User: I want to start with the patch of target surface that this antibody Fv covers. The target is integrase from Scalindua, possibly one domain of it.
Target: MYANIDDFVEDLNKLKKEYLPNSELETVYKRTDKVSIRITISSSIFIDVYANIENNRYDLSLIKDNQRVFGYDNLESWHYHPLNKQDDHIEIDEPSFNKIFNELTNLIHIL
Starting binder, HC then LC: VH: EVQLVESGGGVVQPGRSLRLSCAASGFTLSNDHMHWVRQAPGKGPEWVAVIYRKSSRTHSADSVKGRFTISRDNSFNTLYLQMNSLGPEDTAVYYCARSNRVYRGGSYVRYIDFWGQGTLVTVSS VL: QSVLTQPPSVSGAPGQRVTISCTGSSSKVGYLSPVHWYQQLPGRAPKLLIFDNNKRPSGVPDRFSGSKSGTSASLAITGLQTEDEAYYYCQSHIIALGIYVFGGGTKVTVL
What does the binder face there?

Reply: Mostly acid, with a greasy edge. HC covers the target's loop from K85 to S96, plus E76. HC R57 bridges E76 and E91, HC R101 and R110 pair with D93, and HC Y52 lies against I90 and E91. LC covers Y80, L83 and the helix carrying E103, N106 and L107, using Y31, H93, I95 and A96. Numbers run sequentially along each chain. Structures and binding verdicts alike are computed, by a model that scores predicted interfaces; nothing here is measured.

User: Trial 1 combines HC Y52→I in CDR-H2 with LC L97→F in CDR-L3. Should I expect this pair to boost binding?

Reply: No, expect a decline, and a large one by prediction. The working design stays as it is. Y52 rests on the target's I90 and E91, while L97 only grazes P82. The variant's pose is too uncertain to read new contacts from. Isoleucine lacks tyrosine's aromatic ring, which may matter against I90, but the pair doesn't separate the two effects.

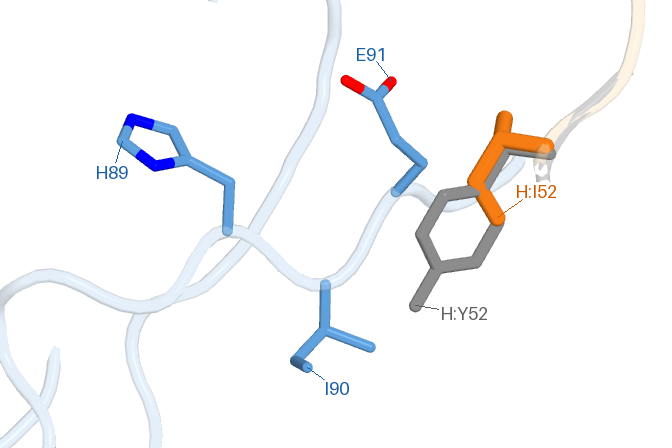
HC Y52→I beside target residues H89, I90 and E91, with the old side chain gray, the new one orange and the target blue. Here and below, any dashes link polar atoms that lie close in one sampled model; a bond that most other predictions lack is treated as absent in the text.

User: Trial 2 is a single substitution, HC S107→Y in CDR-H3. With respect to the target, does this variant bind more tightly than the working design?

Reply: No, predicted binding is essentially unchanged, so S107 stays. Serine sits loosely near E94, P95, S96 and K99; tyrosine settles on K99. HC R57 also gains an H-bond to H89, and the backbones of HC G106 and target S96 pair. These extra contacts bring no predicted gain, and the model doesn't show why.

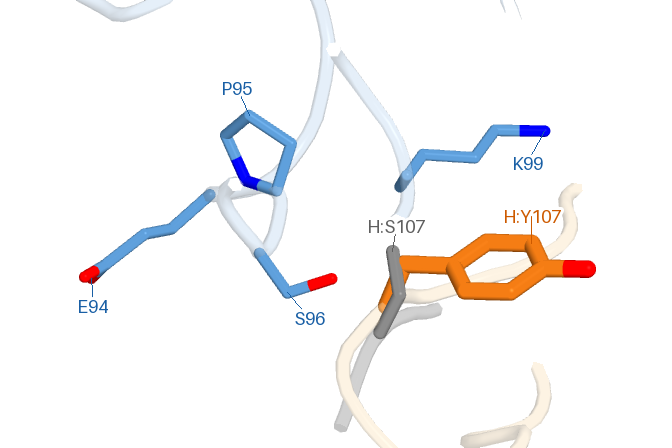
HC S107→Y near target residues E94, P95, S96 and K99.

User: Trial 3 joins HC S55→R in CDR-H2 with LC G30→V in CDR-L1. Might this variant be expected to bind the target more poorly?

Reply: No; it should bind better, and both substitutions carry forward. S55 has only a slight contact with E91. R55 forms a salt bridge with E91, and its side chain H-bonds to the backbone of E76. LC position 30 lies near N106 and I110, but V30 makes no steady contact. A positive charge among acids is the likelier source of the gain, though G30→V isn't tested alone.

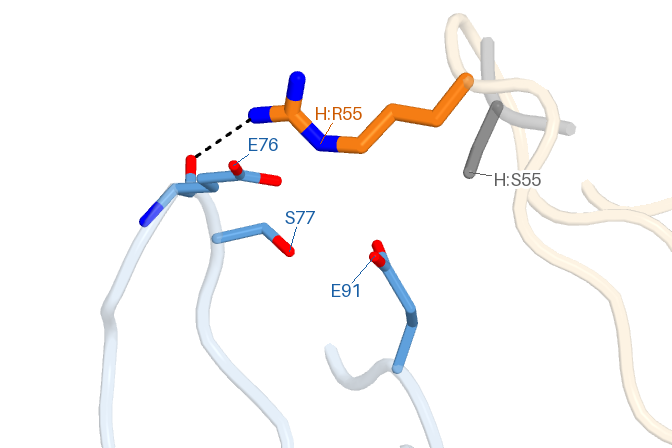
HC S55→R near target residues E76, S77 and E91.

User: Trial 4 puts HC S107→L in CDR-H3 together with LC I95→F in CDR-L3. Is binding tighter or looser than in the working design?

Reply: Looser, by prediction, so neither is kept. L107 lies on K99 just as serine does. F95 keeps its backbone H-bond to Y80 and its contact with E103, and spreads onto F70 and Y72. Elsewhere, HC R55 gains contact with E91 and LC H93 loses its contact with Y80. On paper the interface grows, so the contacts don't explain the drop.

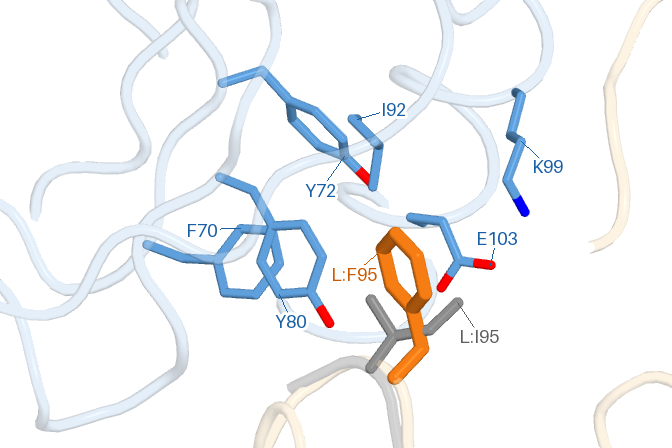
LC I95→F among target residues F70, Y72, Y80, I92, K99 and E103.

User: Trial 5 pairs HC R101→I in CDR-H3 with LC Y31→R in CDR-L1. Rate it as positive, negative or null for affinity.

Reply: Negative, most likely, and strongly so; the working design stands. R101 lies against D93 and forms a salt bridge with it. Y31 has no steady contact in the current model. The variant's pose isn't reliable enough to show what replaces them. Isoleucine has no charge to offer D93, which probably hurts, but the share due to Y31→R is unknown.

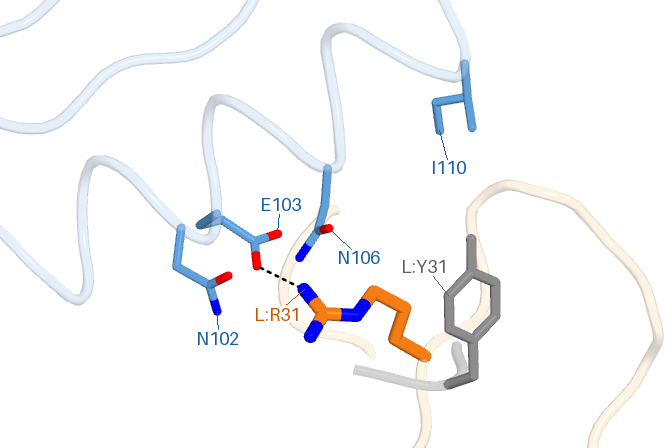
LC Y31→R near target residues N102, E103, N106 and I110.

User: Trial 6 changes two neighbors in CDR-H3, HC S107→D and HC Y108→W. Does this variant bind the target more tightly than the working design does?

Reply: Yes, more tightly, by prediction, and both changes are carried forward. D107 still lies on K99, and its side chain adds H-bonds to S96, both to the side chain and to the backbone. W108 keeps tyrosine's place against D93. The gain comes despite losing the R55–E91 salt bridge and the H93 contact with Y80. The new polar contacts of D107 may drive it, but the pair shares the credit.

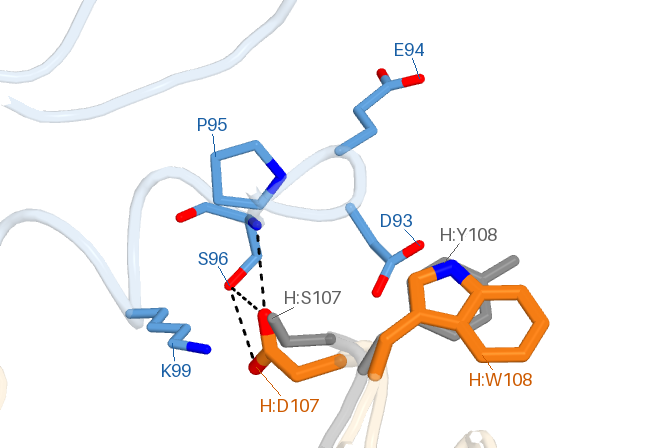
HC S107→D and Y108→W near target residues D93, E94, P95, S96 and K99.

User: Trial 7 makes two CDR-L3 substitutions, LC I94→L and LC L97→P. Should I expect a boost in binding?

Reply: No, expect a decline in the prediction; I94 and L97 remain. Position 94 grazes Y80 before and after. Position 97 grazes P82, and proline also comes near K85. HC R55 even regains its salt bridge with E91, and HC H59 touches D88. The contacts don't account for the loss. Proline's rigidity may disturb the loop, but that is only an inference.

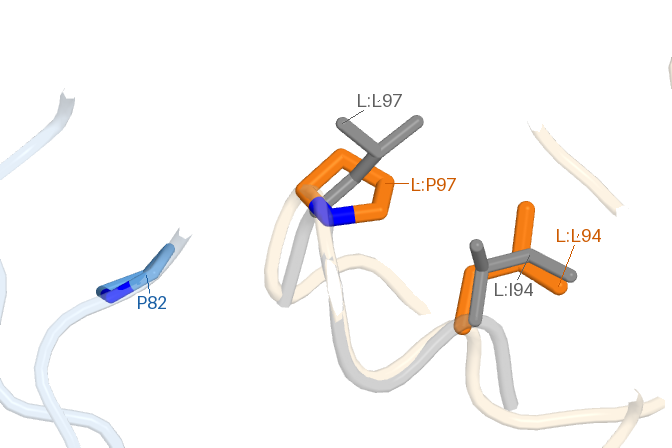
LC I94→L and L97→P near target residue P82.

User: Trial 8 takes HC R101→E and HC W108→R, both in CDR-H3. With respect to the target, is this binder tighter than the working design?

Reply: No; predicted binding is far weaker, and both original residues stay. In the working design, R101 forms a salt bridge with D93 and W108 lies against the same residue. The variant yields no trustworthy pose. Glutamate would set a negative charge where arginine meets an acid, a probable cause of repulsion. What W108→R contributes can't be separated.

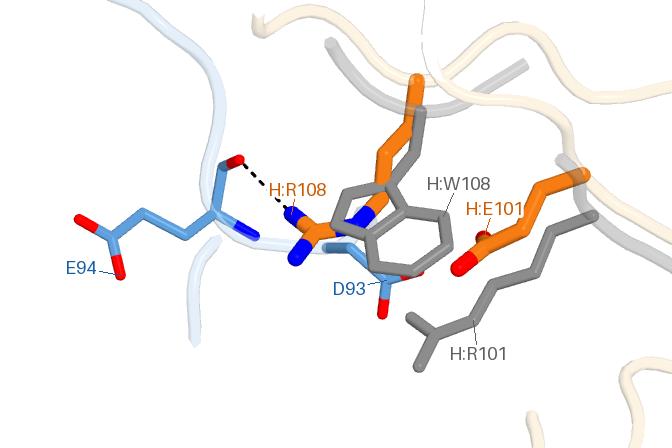
HC R101→E and W108→R near target residues D93 and E94.

User: Trial 9 combines HC G106→N in CDR-H3 with LC I94→L in CDR-L3. Might it bind the target more poorly?

Reply: No; binding should be similar, and the working design is unchanged. G106 makes only light contact with S96, while N106 rests on it more firmly. L94 grazes Y80 just as isoleucine does. The firmer contact with S96 seems to add little, though one small effect could be hiding another.

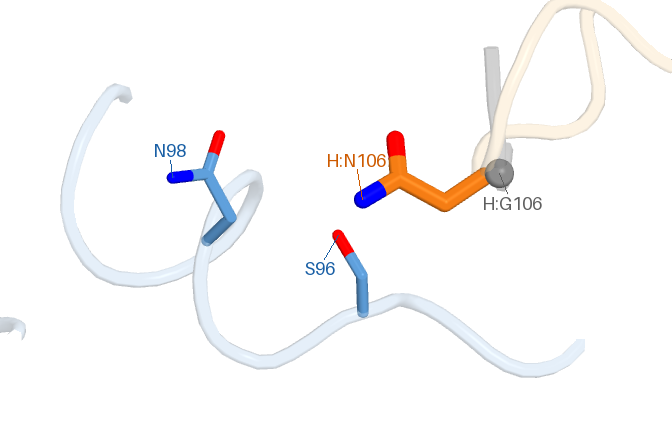
HC G106→N near target residues S96 and N98.

User: Trial 10 is LC G98→I alone, in CDR-L3. Does it bind more tightly or more loosely than the working design?

Reply: Much more loosely, by prediction, so G98 stays. Glycine sits close to Y80, P82 and I90; isoleucine holds no steady contact. Two backbone links vanish with it, from LC I95 to Y80 and from LC A96 to L83. New touches by HC H59 on D88, LC V30 on N106 and LC H93 on Y80 don't compensate. Isoleucine's bulk probably displaces the loop.

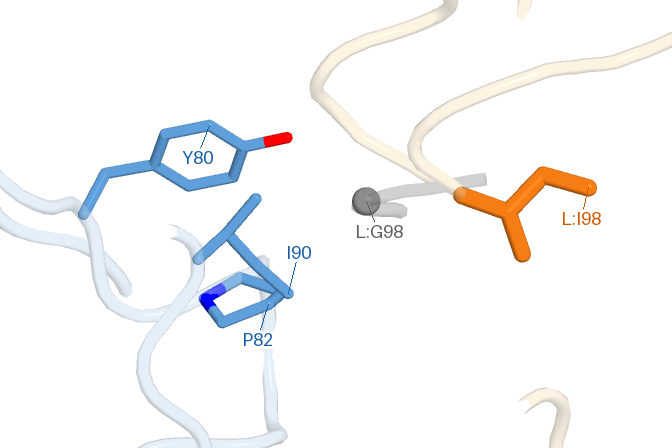
LC G98→I near target residues Y80, P82 and I90.

User: Trial 11 has HC R55→T in CDR-H2 and HC W108→N in CDR-H3. Positive, negative or null for affinity?

Reply: Negative, most likely, by a large margin; R55 and W108 are retained. R55 has a salt bridge with E76, whereas T55 H-bonds to E91 instead. W108 lies on D93, and N108 reaches nothing steadily. HC R101 also loses its hold on D93, and D107 its H-bond to the S96 backbone. New contacts from HC R57 to the L75 backbone and HC H59 to D88 don't rescue it. Losing arginine's charge and tryptophan's aromatic bulk together is a plausible cause.

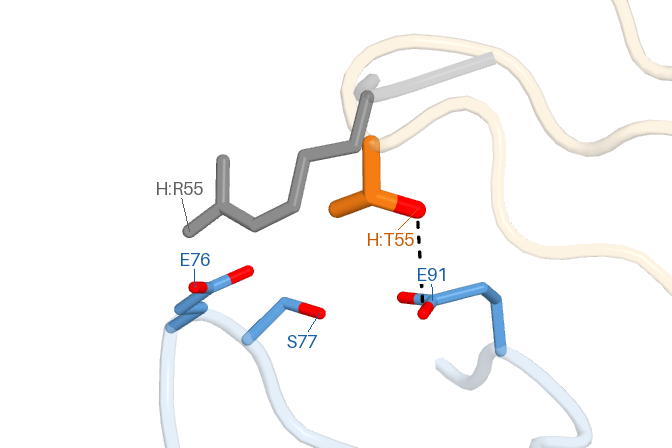
HC R55→T near target residues E76, S77 and E91.

User: Trial 12 pairs HC R57→L in CDR-H2 with HC D107→Q in CDR-H3. Does it bind the target more tightly than the working design?

Reply: No, far less tightly in the prediction, so both are dropped. R57 bridges E76 and E91 and H-bonds to S77; L57 keeps only the contact with H89 and E91. Q107 stays on K99 but loses both H-bonds to S96. HC R55 picks up S77 and E91, yet that isn't enough. Leucine can't answer the acids' charge, which probably accounts for part of the fall.

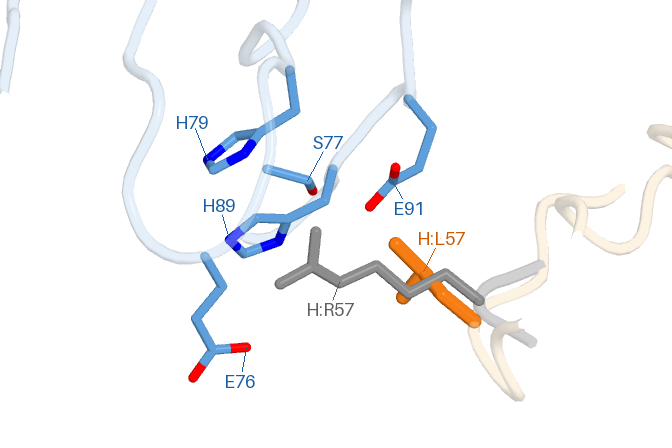
HC R57→L near target residues E76, S77, H79, H89 and E91.

User: Trial 13 brings HC Y52→R in CDR-H2 and LC I94→V in CDR-L3. Should I expect a boost?

Reply: No, expect a large predicted decline; Y52 and I94 stay. R52 lies on E91 and its side chain H-bonds to that residue's backbone, but the contact with I90 is gone. V94 loses even the slight touch on Y80. As in trial 1, the missing aromatic ring on I90 may be the cost, one that a charge near E91 doesn't repay.

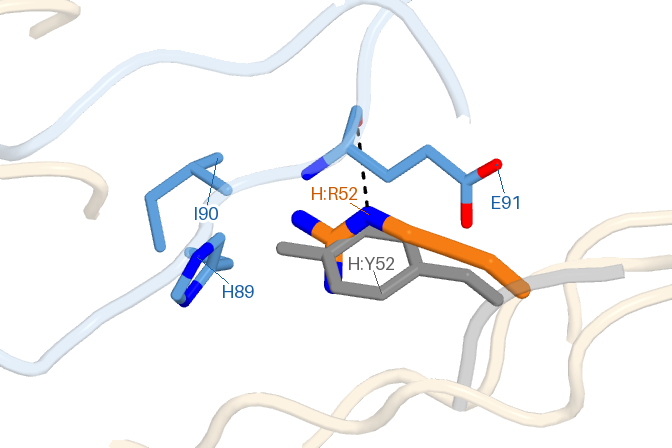
HC Y52→R near target residues H89, I90 and E91.

User: Trial 14 is LC Y100→N alone, in CDR-L3. With respect to the target, does it bind more tightly than the working design?

Reply: Yes, it is predicted to bind more tightly, and N100 joins the working design. Neither tyrosine nor asparagine touches the target steadily. The one listed change is that HC H59 now also lies against D88. That is thin evidence, so the cause of the gain remains open.

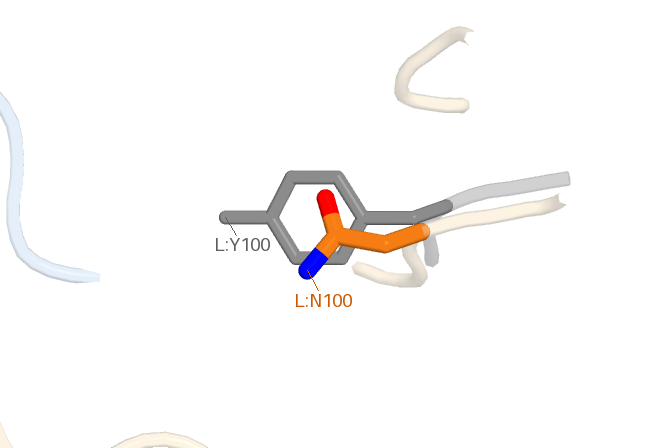
LC Y100→N, with no target residue close enough to be drawn.

User: Trial 15 combines HC R110→Y in CDR-H3 with LC Y31→E in CDR-L1. Might this variant bind more poorly?

Reply: Yes, poorer binding is expected, and neither substitution is kept. R110 has a salt bridge with D93; Y110 replaces it with H-bonds to D93's side chain and backbone. Y31 H-bonds to E103 and lies on E103 and N106, while E31 only H-bonds to N106. HC R53 gains a salt bridge with D93, but D107 loses its H-bond to the S96 backbone. Both substitutions make the binder less positive beside acids, a likely shared fault.

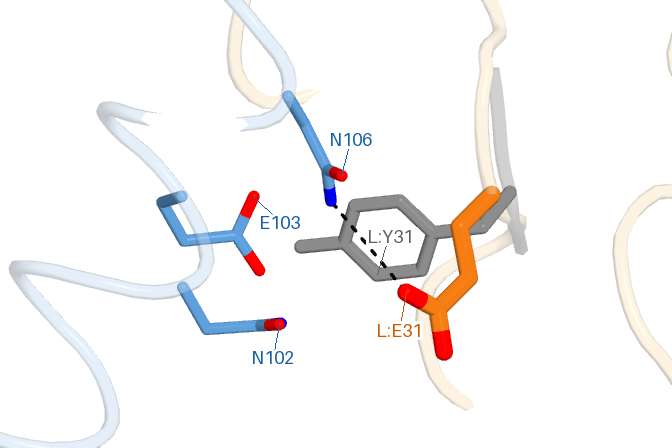
LC Y31→E near target residues N102, E103 and N106.

User: Which design comes out best overall?

Reply: The one from trial 14, predicted to bind far better than the start. It carries HC S55→R, S107→D and Y108→W, and LC G30→V and Y100→N.
Final binder, HC then LC: VH: EVQLVESGGGVVQPGRSLRLSCAASGFTLSNDHMHWVRQAPGKGPEWVAVIYRKRSRTHSADSVKGRFTISRDNSFNTLYLQMNSLGPEDTAVYYCARSNRVYRGGDWVRYIDFWGQGTLVTVSS VL: QSVLTQPPSVSGAPGQRVTISCTGSSSKVVYLSPVHWYQQLPGRAPKLLIFDNNKRPSGVPDRFSGSKSGTSASLAITGLQTEDEAYYYCQSHIIALGINVFGGGTKVTVL

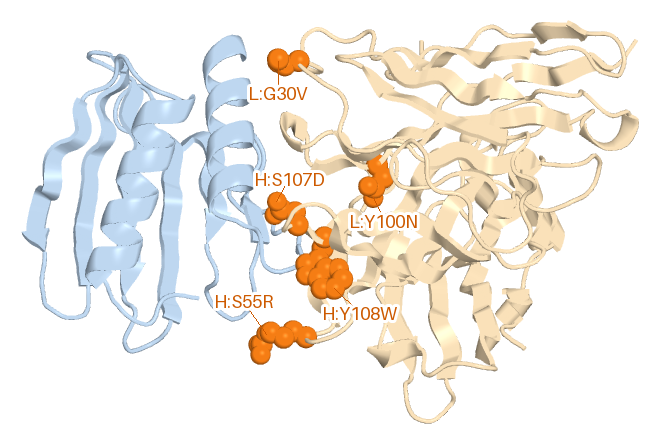
The whole final complex, target pale blue and binder pale orange, with the side chains that differ from the start as orange spheres.

User: So what does this target want from a binder?

Reply: The predictions favor positive charge over its acids. On HC, that means arginine at 55 and 57 for E76 and E91, and at 101 and 110 for D93. Every trial removing one of these falls, though always alongside a second substitution. HC 52 favors tyrosine on I90, since both isoleucine and arginine come with large losses, again in pairs. HC 108 seems to favor an aromatic on D93. At HC 107, aspartate reaching S96 looks best; tyrosine alone is no better than serine, and leucine and glutamine appear only in losing pairs.

On LC, keep glycine at 98: isoleucine alone is costly there. Isoleucine at 95 and tyrosine at 31 look like safe choices, with less certainty. Asparagine at 100 helps by itself, for reasons the contacts don't show. Avoid acids facing D93 or E103, bulk in the tight LC loop, and the assumption that a longer list of contacts means a better predicted binder.